A tryptophan on a β-strand was the most distinctive residue of this site on the target, a DUF3617 family protein from Sphingomonadales. It shared the surface with a histidine, several aspartates and methionines, and a loop carrying a proline and a glycine. The binder was a 70-residue helical minibinder. All structures here were predicted, and every verdict on binding was computed from them rather than measured.

Target sequence: MRIALAAAGLLAATACSPSPVTPPANDTAATTGPTEAAAGASGDAAPNIVAPKRQAGLWTFSHVAANGDELWTDKLCVGEKSESGYSAFQQIGNGGDCTARNFTRTSNGYRYVTVCGVPGMKPVTTRGTLTGDVRTGYTLDEVLDLSVEGDNQKIVARHTGDCPTDLTDGQMKDGKMGMVYSVLMR

Starting binder: GLEDMTSEELIDFIFDIAKKIRKEKDPEKKKALLEENEPTIDEFFMVYAEKNGPDQFFEAMIIIAVKISN

Predicted starting complex, target first:
């Protein structure tokens, strides 16, 4: 069983407008979707806001070096299961073991901060922006706290068409090793 | 071999390689270093994925690429 860490200092403190009414509907939907597998004991923090759904089909994620070179391209077949359990915001900051996944709307997308564990490493804080349209194509520009100066990366996500016959909803094929695996954990 | 290492030892090992590649600022020499080390980097990813699962392999891949490319 994972240890649940609530790092209140890592959550973005947004100025609440003085709303006189309760927000009952969104709480019910958020509660039922992400907690089925964990029974409320997961150590992975849910994103603080719900991502728009990506268009179903084949998505590519191109990793771009600081000098503009494309390093590799991953493929994900997106459908109802992956959008429920592996939304665009859940994919940011690893598929699990995050203590914070904080998103703020901006005029052209989102700004985010995640704090996520990777086995063998101290937790990595990632700060970035998502620009574009989550439904059809977006760009992530982020800085990871891996060195004193920070380390940059850019990921270009694009819907490209139908899933090929050898990839089904939630299957990822990495562009480095060609490994195919499911992002639908538990 | 790599298969006997803990996750912490594996990360330390691959970070040393990534740091050496990152220090090389001549693009042709950097490319040559990357090509020289690619079999070892691929073995690291295979071993790391077996120990920690494919989702952690994906995240490690991103982190290593970031360290090399900056």
């Amino acid at each position: 069983m994972r240890i649940a860490l609530a790092a209140a200092g890592l959550l973005a403190a947004t100025a609440c407008s003085p709303s006189p009414v309760t927000p009952p509907a969104n709480d019910t939907a958020a509660t039922t979707g992400p907690t089925e597998a964990a029974a409320g004991a997961s150590g992975d923090a849910a994103p603080n806001i719900v991502a728009p759904k990506r268009q179903a089909g084949l998505w590519t994620f191109s990793h771009v070096a600081a000098n503009g070179d494309e390093l590799w391209t991953d493929k994900l077949c997106v459908g109802e299961k992956s959008e429920s359990g592996y939304s665009a915001f859940q994919q940011i900051g690893n598929g699990g073991d995050c203590t914070a996944r904080n998103f703020t709307r901006t005029s052209n997308g989102y700004r985010y901060v995640t704090v996520c564990g990777v086995p063998g490493m101290k937790p990595v804080t990632t700060r970035g922006t998502l620009t574009g349209d989550v439904r059809t194509g977006y760009t992530l520009d982020e800085v990871l706290d891996l060195s004193v100066e920070g380390d940059n990366q850019k990921i270009v996500a694009r819907h490209t068409g139908d899933c090929p016959t050898d990839l089904t909803d939630g299957q990822m094929k990495d562009g480095k090793m060609g490994m195919v695996y499911s992002v639908l954990m538990r | 071999g790599l298969e006997d290492m803990t996750s912490e030892e594996l990360i330390d090992f691959i970070f040393d390689i990534a740091k050496k590649i990152r220090k090389e600022k001549d693009p042709e020499k950097k490319k040559a270093l990357l090509e020289e080390n690619e079999p070892t980097i691929d073995e690291f990813f295979m071993v790391y994925a077996e120990k920690n699962g494919p989702d952690q392999f994906f995240e490690a891949m991103i982190i290593i690429a970031v360290k090399i490319s900056n």

Each variant carried two binder mutations and was compared with the parent sequence, meaning the best design up to that point.

In models of the complex, I11R/F15W bound far less favorably than the parent sequence. Both positions lay on helix 1, where I11 had rested against target G120 and M121, and F15 against M121. The variant could not be placed reliably on the target. A charge beside the methionine or the bulk of an indole may have spoiled this nonpolar patch.

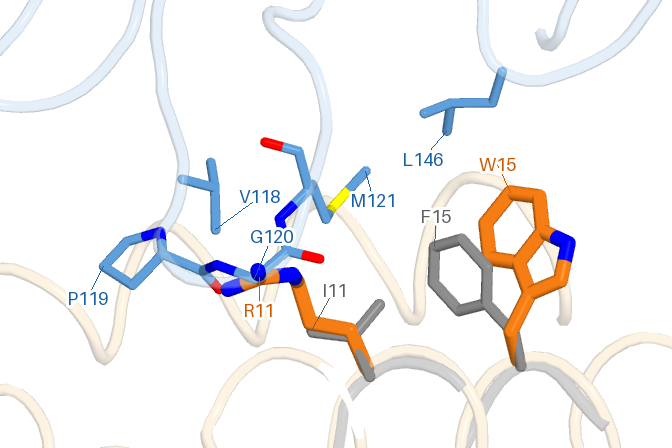
I11R/F15W overlaid on the parent pose near target G120 and M121, with old side chains gray, new ones orange and target residues blue. Here and below, any dashes link polar atoms that lie close in one sampled model; a bond that most other predictions lack is treated as absent in the text.

The bottom line on Y48V/S69V was much poorer predicted binding. On helix 2, Y48 had lain against target P119 and hydrogen-bonded to its backbone, while S69 on helix 3 had touched target A65. No dependable binding mode emerged. Valine has neither the reach nor the hydroxyl of tyrosine, a plausible cause, although S69V may have contributed.

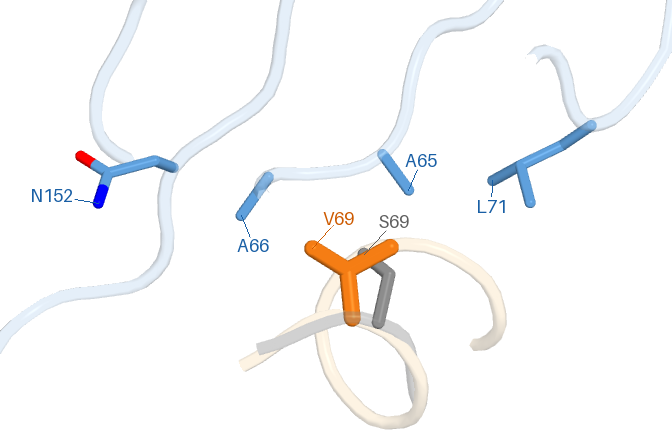
S69V overlaid on the parent pose beside target A65, A66, L71 and N152.

The F15N/D55Y variant was predicted to engage the target far less strongly than the parent sequence did. F15 had covered target M121, whereas D55 on helix 3 had only grazed target N94, Y181 and M185. The new complex was too uncertain to interpret, but a small polar amide seemed a poor substitute for a phenyl ring against methionine.

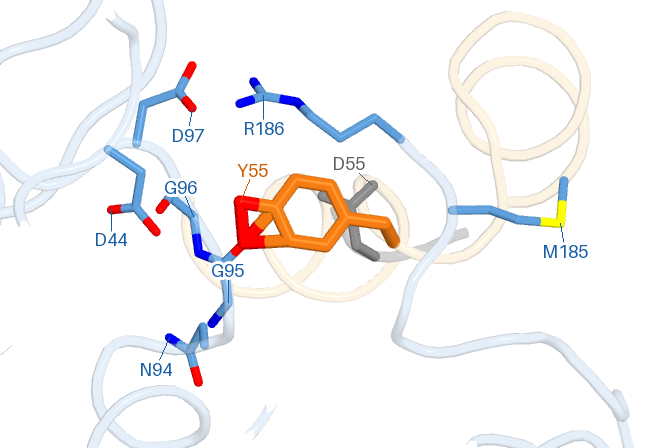
D55Y with target N94, G95, M185 and R186.

The computed effect of Q56A/V66T on binding was a large reduction. On helix 3, Q56 had leaned on target P119, and V66 had sat among target L146, D151 and Q153. The variant's position was unresolved. Alanine shortened one side chain and threonine made the other more polar, and either could have loosened the packing.

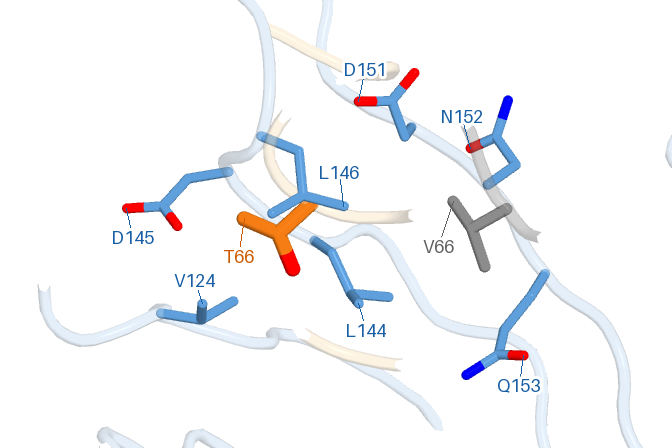
V66T superimposed on the parent pose among target L144, L146, D151 and Q153.

The D55S/V66H variant was expected to bind about as strongly as the parent sequence, which was retained. In a shifted pose, S55 stayed peripheral, and H66 hydrogen-bonded to target Q153 but gave up valine's packing against L146 and D151. Binder N70 traded its hydrogen bond to the target N152 backbone for one to D151. Polar gains may have offset the lost packing.

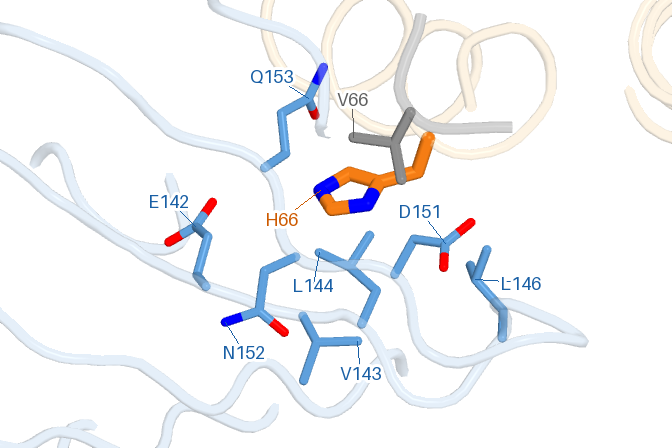
V66H beside target L146, D151, N152 and Q153.

When modelled with the target, S7E/E8S bound much less favorably than the parent sequence. Early in helix 1, S7 had fitted against target P119, and E8 had brushed G120. No trustworthy pose was found. A long, charged glutamate may have been hard to accommodate where the small serine had approached the loop.

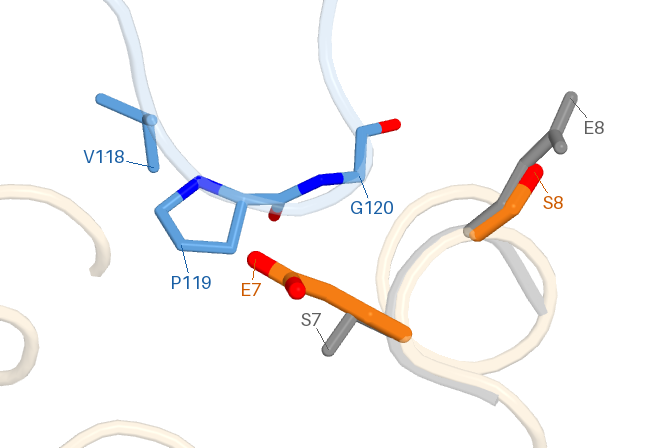
S7E/E8S overlaid on the parent pose next to target V118, P119 and G120.

For S7T/A65P, the prediction came down to far poorer binding. Binder S7 had met target P119 and binder A65 had met target W72, but the variant's contacts could not be trusted. Proline lacks the backbone NH that a helix needs and may have distorted helix 3. The branched threonine may also have crowded the target loop.

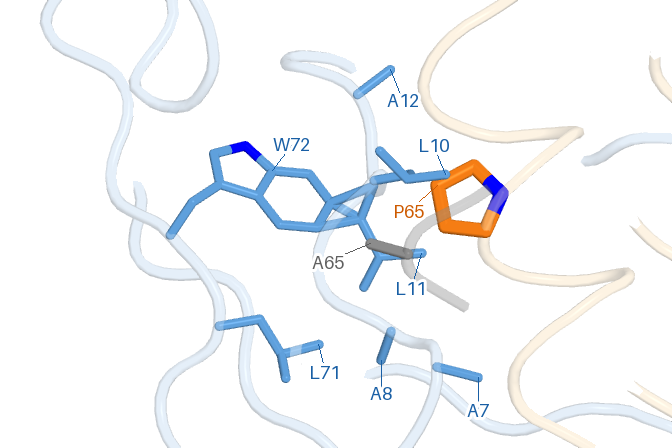
A65P with target L71, W72 and residues including L10 and L11.

In the calculations, Y48W/N52L engaged the target much less strongly than the parent sequence did. Both original helix 2 residues had pressed on target P119, and the variant found no convincing placement. Tryptophan remained aromatic but probably could not reproduce the tyrosine's hydrogen bond to the backbone, while leucine removed a neighboring polar group.

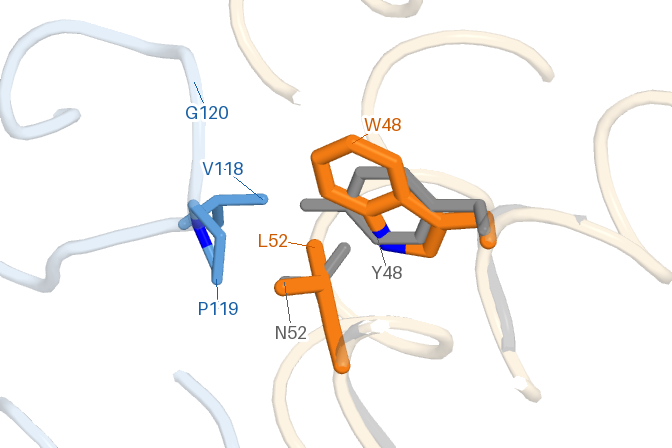
Y48W/N52L superimposed on the parent pose around target V118, P119 and G120.

Judged against the parent sequence, the predicted effect of F58Y/E59Q was a large improvement. On helix 3, F58 had contacted target M172. In the shifted pose, Y58 hydrogen-bonded to target H63 and D74 and packed against D74, N94 and D174. Q59 kept glutamate's contact with target N94 and added V118, and binder D42 formed a salt bridge with target R2. The hydroxyl apparently suited the polar strand residues, and removing a negative charge near an aspartate-rich surface may also have helped, though neither mutation was tested alone. This variant became the parent sequence.

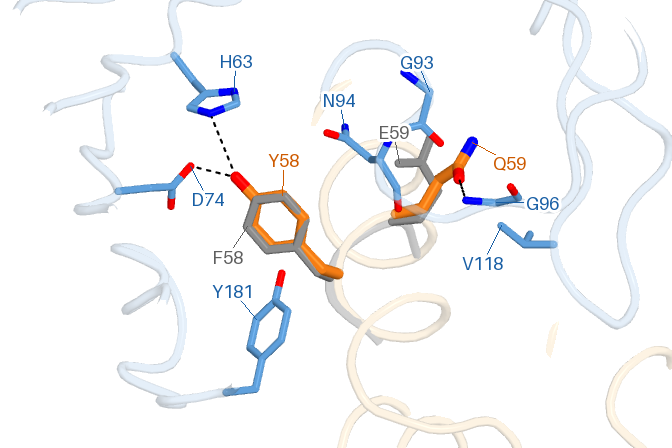
F58Y/E59Q near target H63, D74, N94 and V118, with the old binder overlaid on the new pose.

The I11L/A49F variant was expected to bind far less strongly than this new parent sequence. L11 still touched target G120 and M121, and F49 on helix 2 packed against target M179, which alanine had hardly reached. Elsewhere, binder E8 settled against target G120, but D42 lost its salt bridge, Q56 its hydrogen bond to the target G95 backbone, and Y58 its packing on target D74. The altered shapes may have unsettled the wider interface.

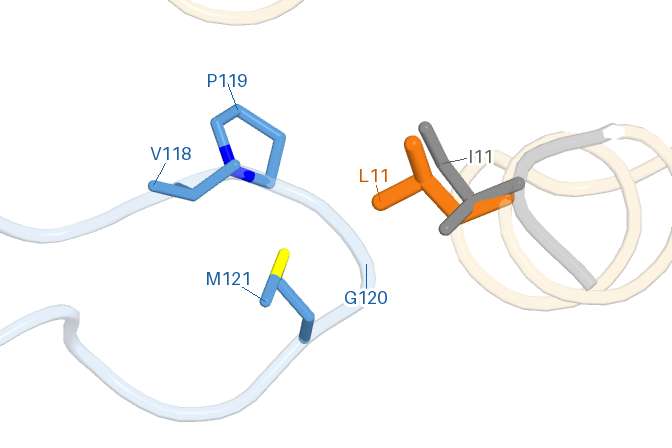
I11L beside target V118, P119, G120 and M121.

In the modelled complex, E8A/R22K bound less favorably than the parent sequence. On helix 1, A8 packed against target G120 more closely than glutamate had, and K22 preserved arginine's salt bridge with target D151. The pose shifted, and binder D42 parted from target R2. The contacts at the mutated positions did not explain the decline.

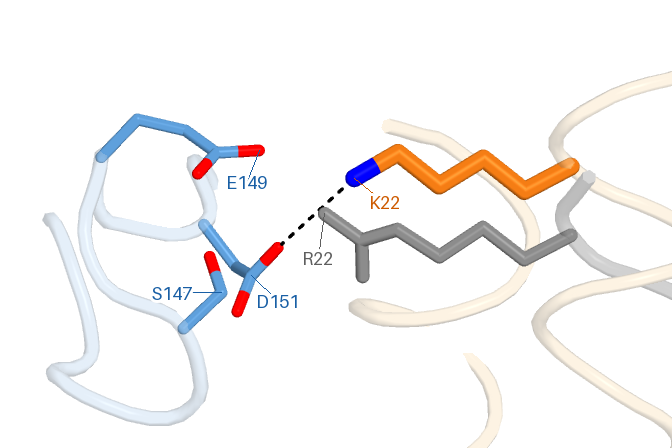
R22K with target S147, E149 and D151.

The verdict on A65Y/K67W was improved predicted binding. On helix 3, Y65 kept alanine's contact with target W72 and extended to K176, while W67 packed against target L146, which lysine had only skimmed. Binder E38 gained a salt bridge with target K176, M46 met target M177, and E8 met target G120. The larger rings probably buried more nonpolar surface, though their shares could not be separated. The bridge from binder D42 to target R2 disappeared here too, suggesting that it was dispensable. Both mutations were carried forward.

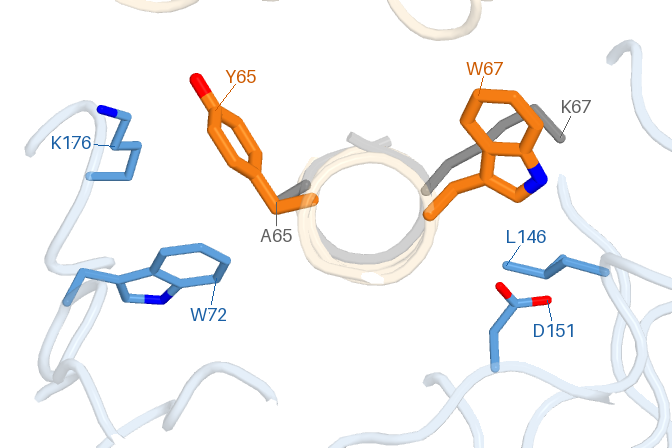
A65Y/K67W with target W72, L146, D151 and K176.

The Q56Y/I63F variant was computed to engage the target about as strongly as the parent sequence did. Y56 kept glutamine's contact with target P119, spread over G95, G96, D97 and V118, and hydrogen-bonded to D97. Further along helix 3, F63 added target V118, V124 and L144 to isoleucine's M121 and L146. Binder Q59 lost its packing on target N94. It was unclear why the broader footprint brought no gain, and neither mutation was kept.

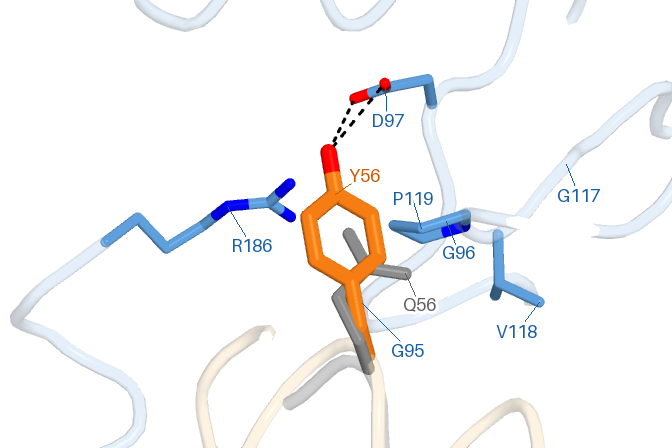
Q56Y among target G95, G96, D97, V118 and P119.

The modelled effect of N52I/I63V was a steep reduction in binding. I52 touched target P119 as asparagine had, and V63 still reached target M121 and L146, while binder I62 lost contact with target H63. A looser fit from the shorter valine or the loss of the amide at position 52 may have mattered, but the contacts hardly accounted for so large a drop.

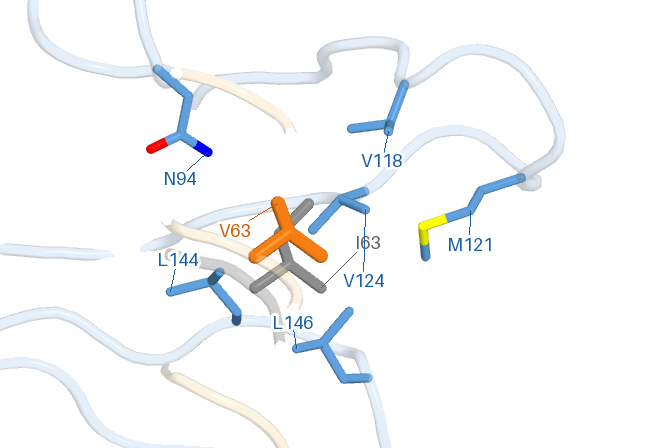
I63V with target V118, M121, V124, L144 and L146.

By prediction, R22K/Y58R probably bound about as strongly as the parent sequence, which stayed in place. K22 lost arginine's salt bridge with target D151 this time. R58 replaced tyrosine's hydrogen bonds to target H63 and D74 with a salt bridge to D74, and no longer packed against D174 or Y181. Binder D42 paired with target K176, and M61 slipped off target D174. The result suggested that target D74 could accept either a charged or a neutral hydrogen-bond donor.

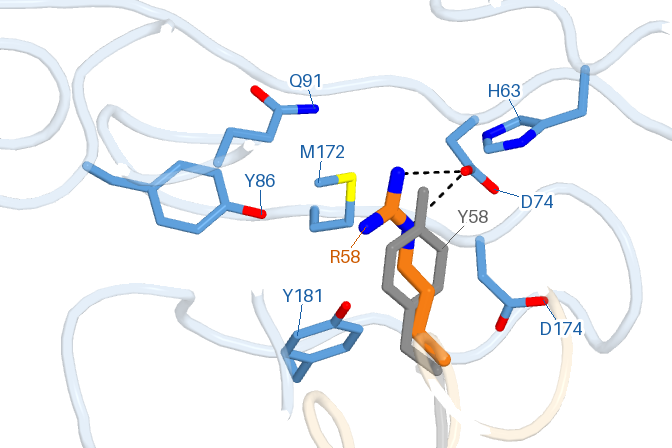
Y58R near target H63, D74, D174 and Y181.

In the predicted complex, M46V/N70Q bound about as favorably as the parent sequence and was not adopted. On helix 2, V46 scarcely reached target M177, against which methionine had packed. At the binder's C-terminus, Q70 reproduced asparagine's contact with target D151 and its hydrogen bond to the N152 backbone. Either amide seemed adequate there, and the methionine contact appeared to matter little.

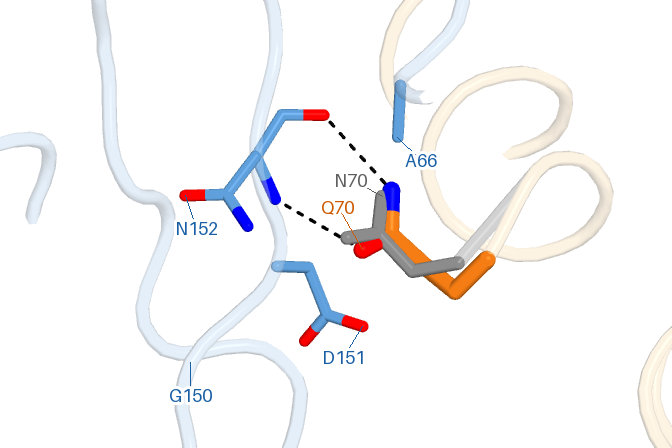
N70Q beside target A66, G150, D151 and N152.

The upshot of D55L/F57M was improved computed binding. Near the start of helix 3, D55 had formed a salt bridge with target R186 in the parent sequence, whereas L55 packed against target V183. M57 retained target M179 but gave up phenylalanine's contacts with D174 and M177. Binder D42 gained a salt bridge with target K176 and Y58 reached target M172, while binder A49 left M179. A nonpolar contact and a more flexible side chain may together have seated the helix better. The pair joined the parent sequence.

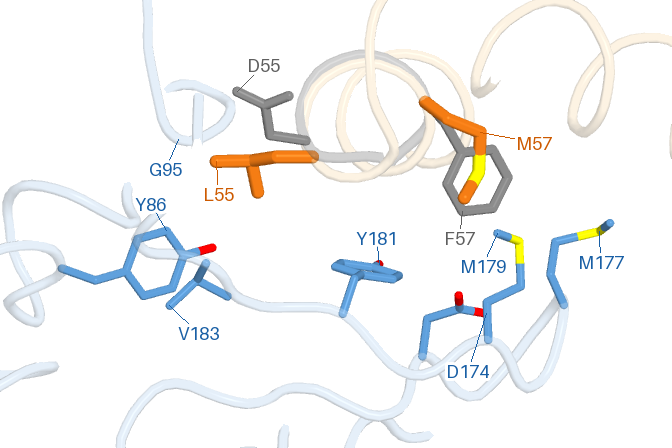
D55L/F57M with target D174, M177, M179, Y181 and V183.

The M61K/V66I variant was predicted to engage the target less strongly than the parent sequence did. On helix 3, K61 kept methionine's contacts with target W72 and K176 and formed a salt bridge with D174. I66 touched the same target residues as valine, and binder I62 gained target W72. However, binder D42 lost both target K176 and M177, and Y58 lost target M172. A positive charge beside target K176 may have cost more than the new bridge returned, though the bulkier isoleucine could not be excluded.

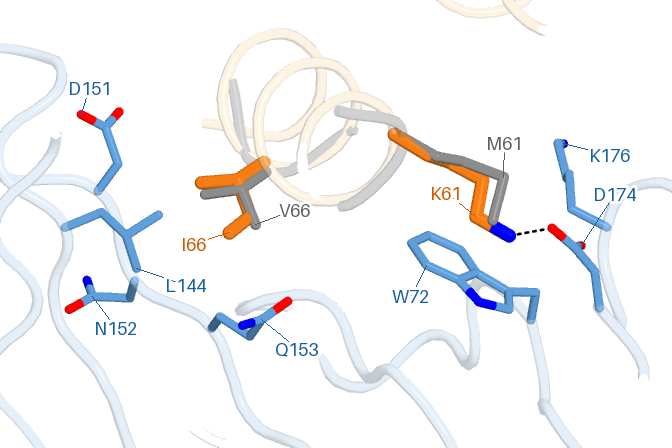
M61K/V66I with target W72, L144, D151, Q153, D174 and K176.

The best design overall carried D55L/F57M/F58Y/E59Q/A65Y/K67W, all on helix 3. Its interface was modelled with confidence, and its predicted binding was far better than that of the starting binder.

Best design: GLEDMTSEELIDFIFDIAKKIRKEKDPEKKKALLEENEPTIDEFFMVYAEKNGPLQMYQAMIIIYVWISN

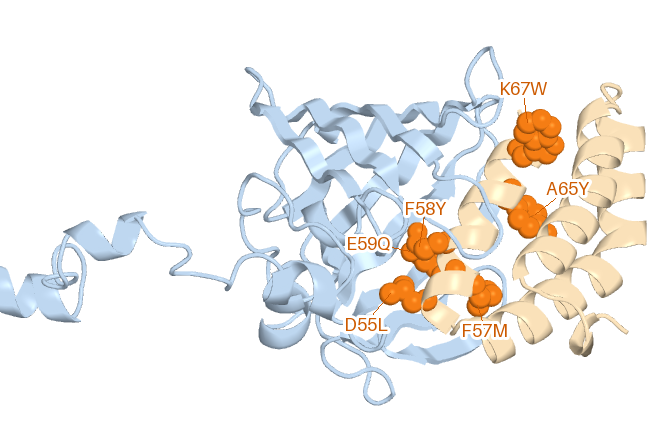
The whole final complex, with the target pale blue, the binder pale orange and side chains that differ from the start as orange spheres.

The predictions favored a binder whose helix 3 combined polar and nonpolar contacts. At its center, Y58 hydrogen-bonded to target H63 and D74, and a neutral Q59 to the backbone of target N94 and G95. Around them, the preferred side chains were hydrophobic or aromatic: L55 against target V183, M57 against M179, M61 and Y65 against W72 and K176, and I63, V66 and W67 around L146. Binder R22 supplied a positive charge for target D151, and E38 and D42 supplied negative charges for target K176. Because the mutations came in pairs, these preferences remained inferences at any single position.

The predictions also favored preserving binder S7, I11, F15, Y48 and N52, which held the target loop from P119 to M121 with small polar side chains, nonpolar packing and a tyrosine hydrogen bond. Every variant that altered one of them fared far worse, even when the substitution was conservative. Proline within helix 3 and lysine at binder position 61 also looked best avoided, and added contacts alone did not guarantee better predicted binding.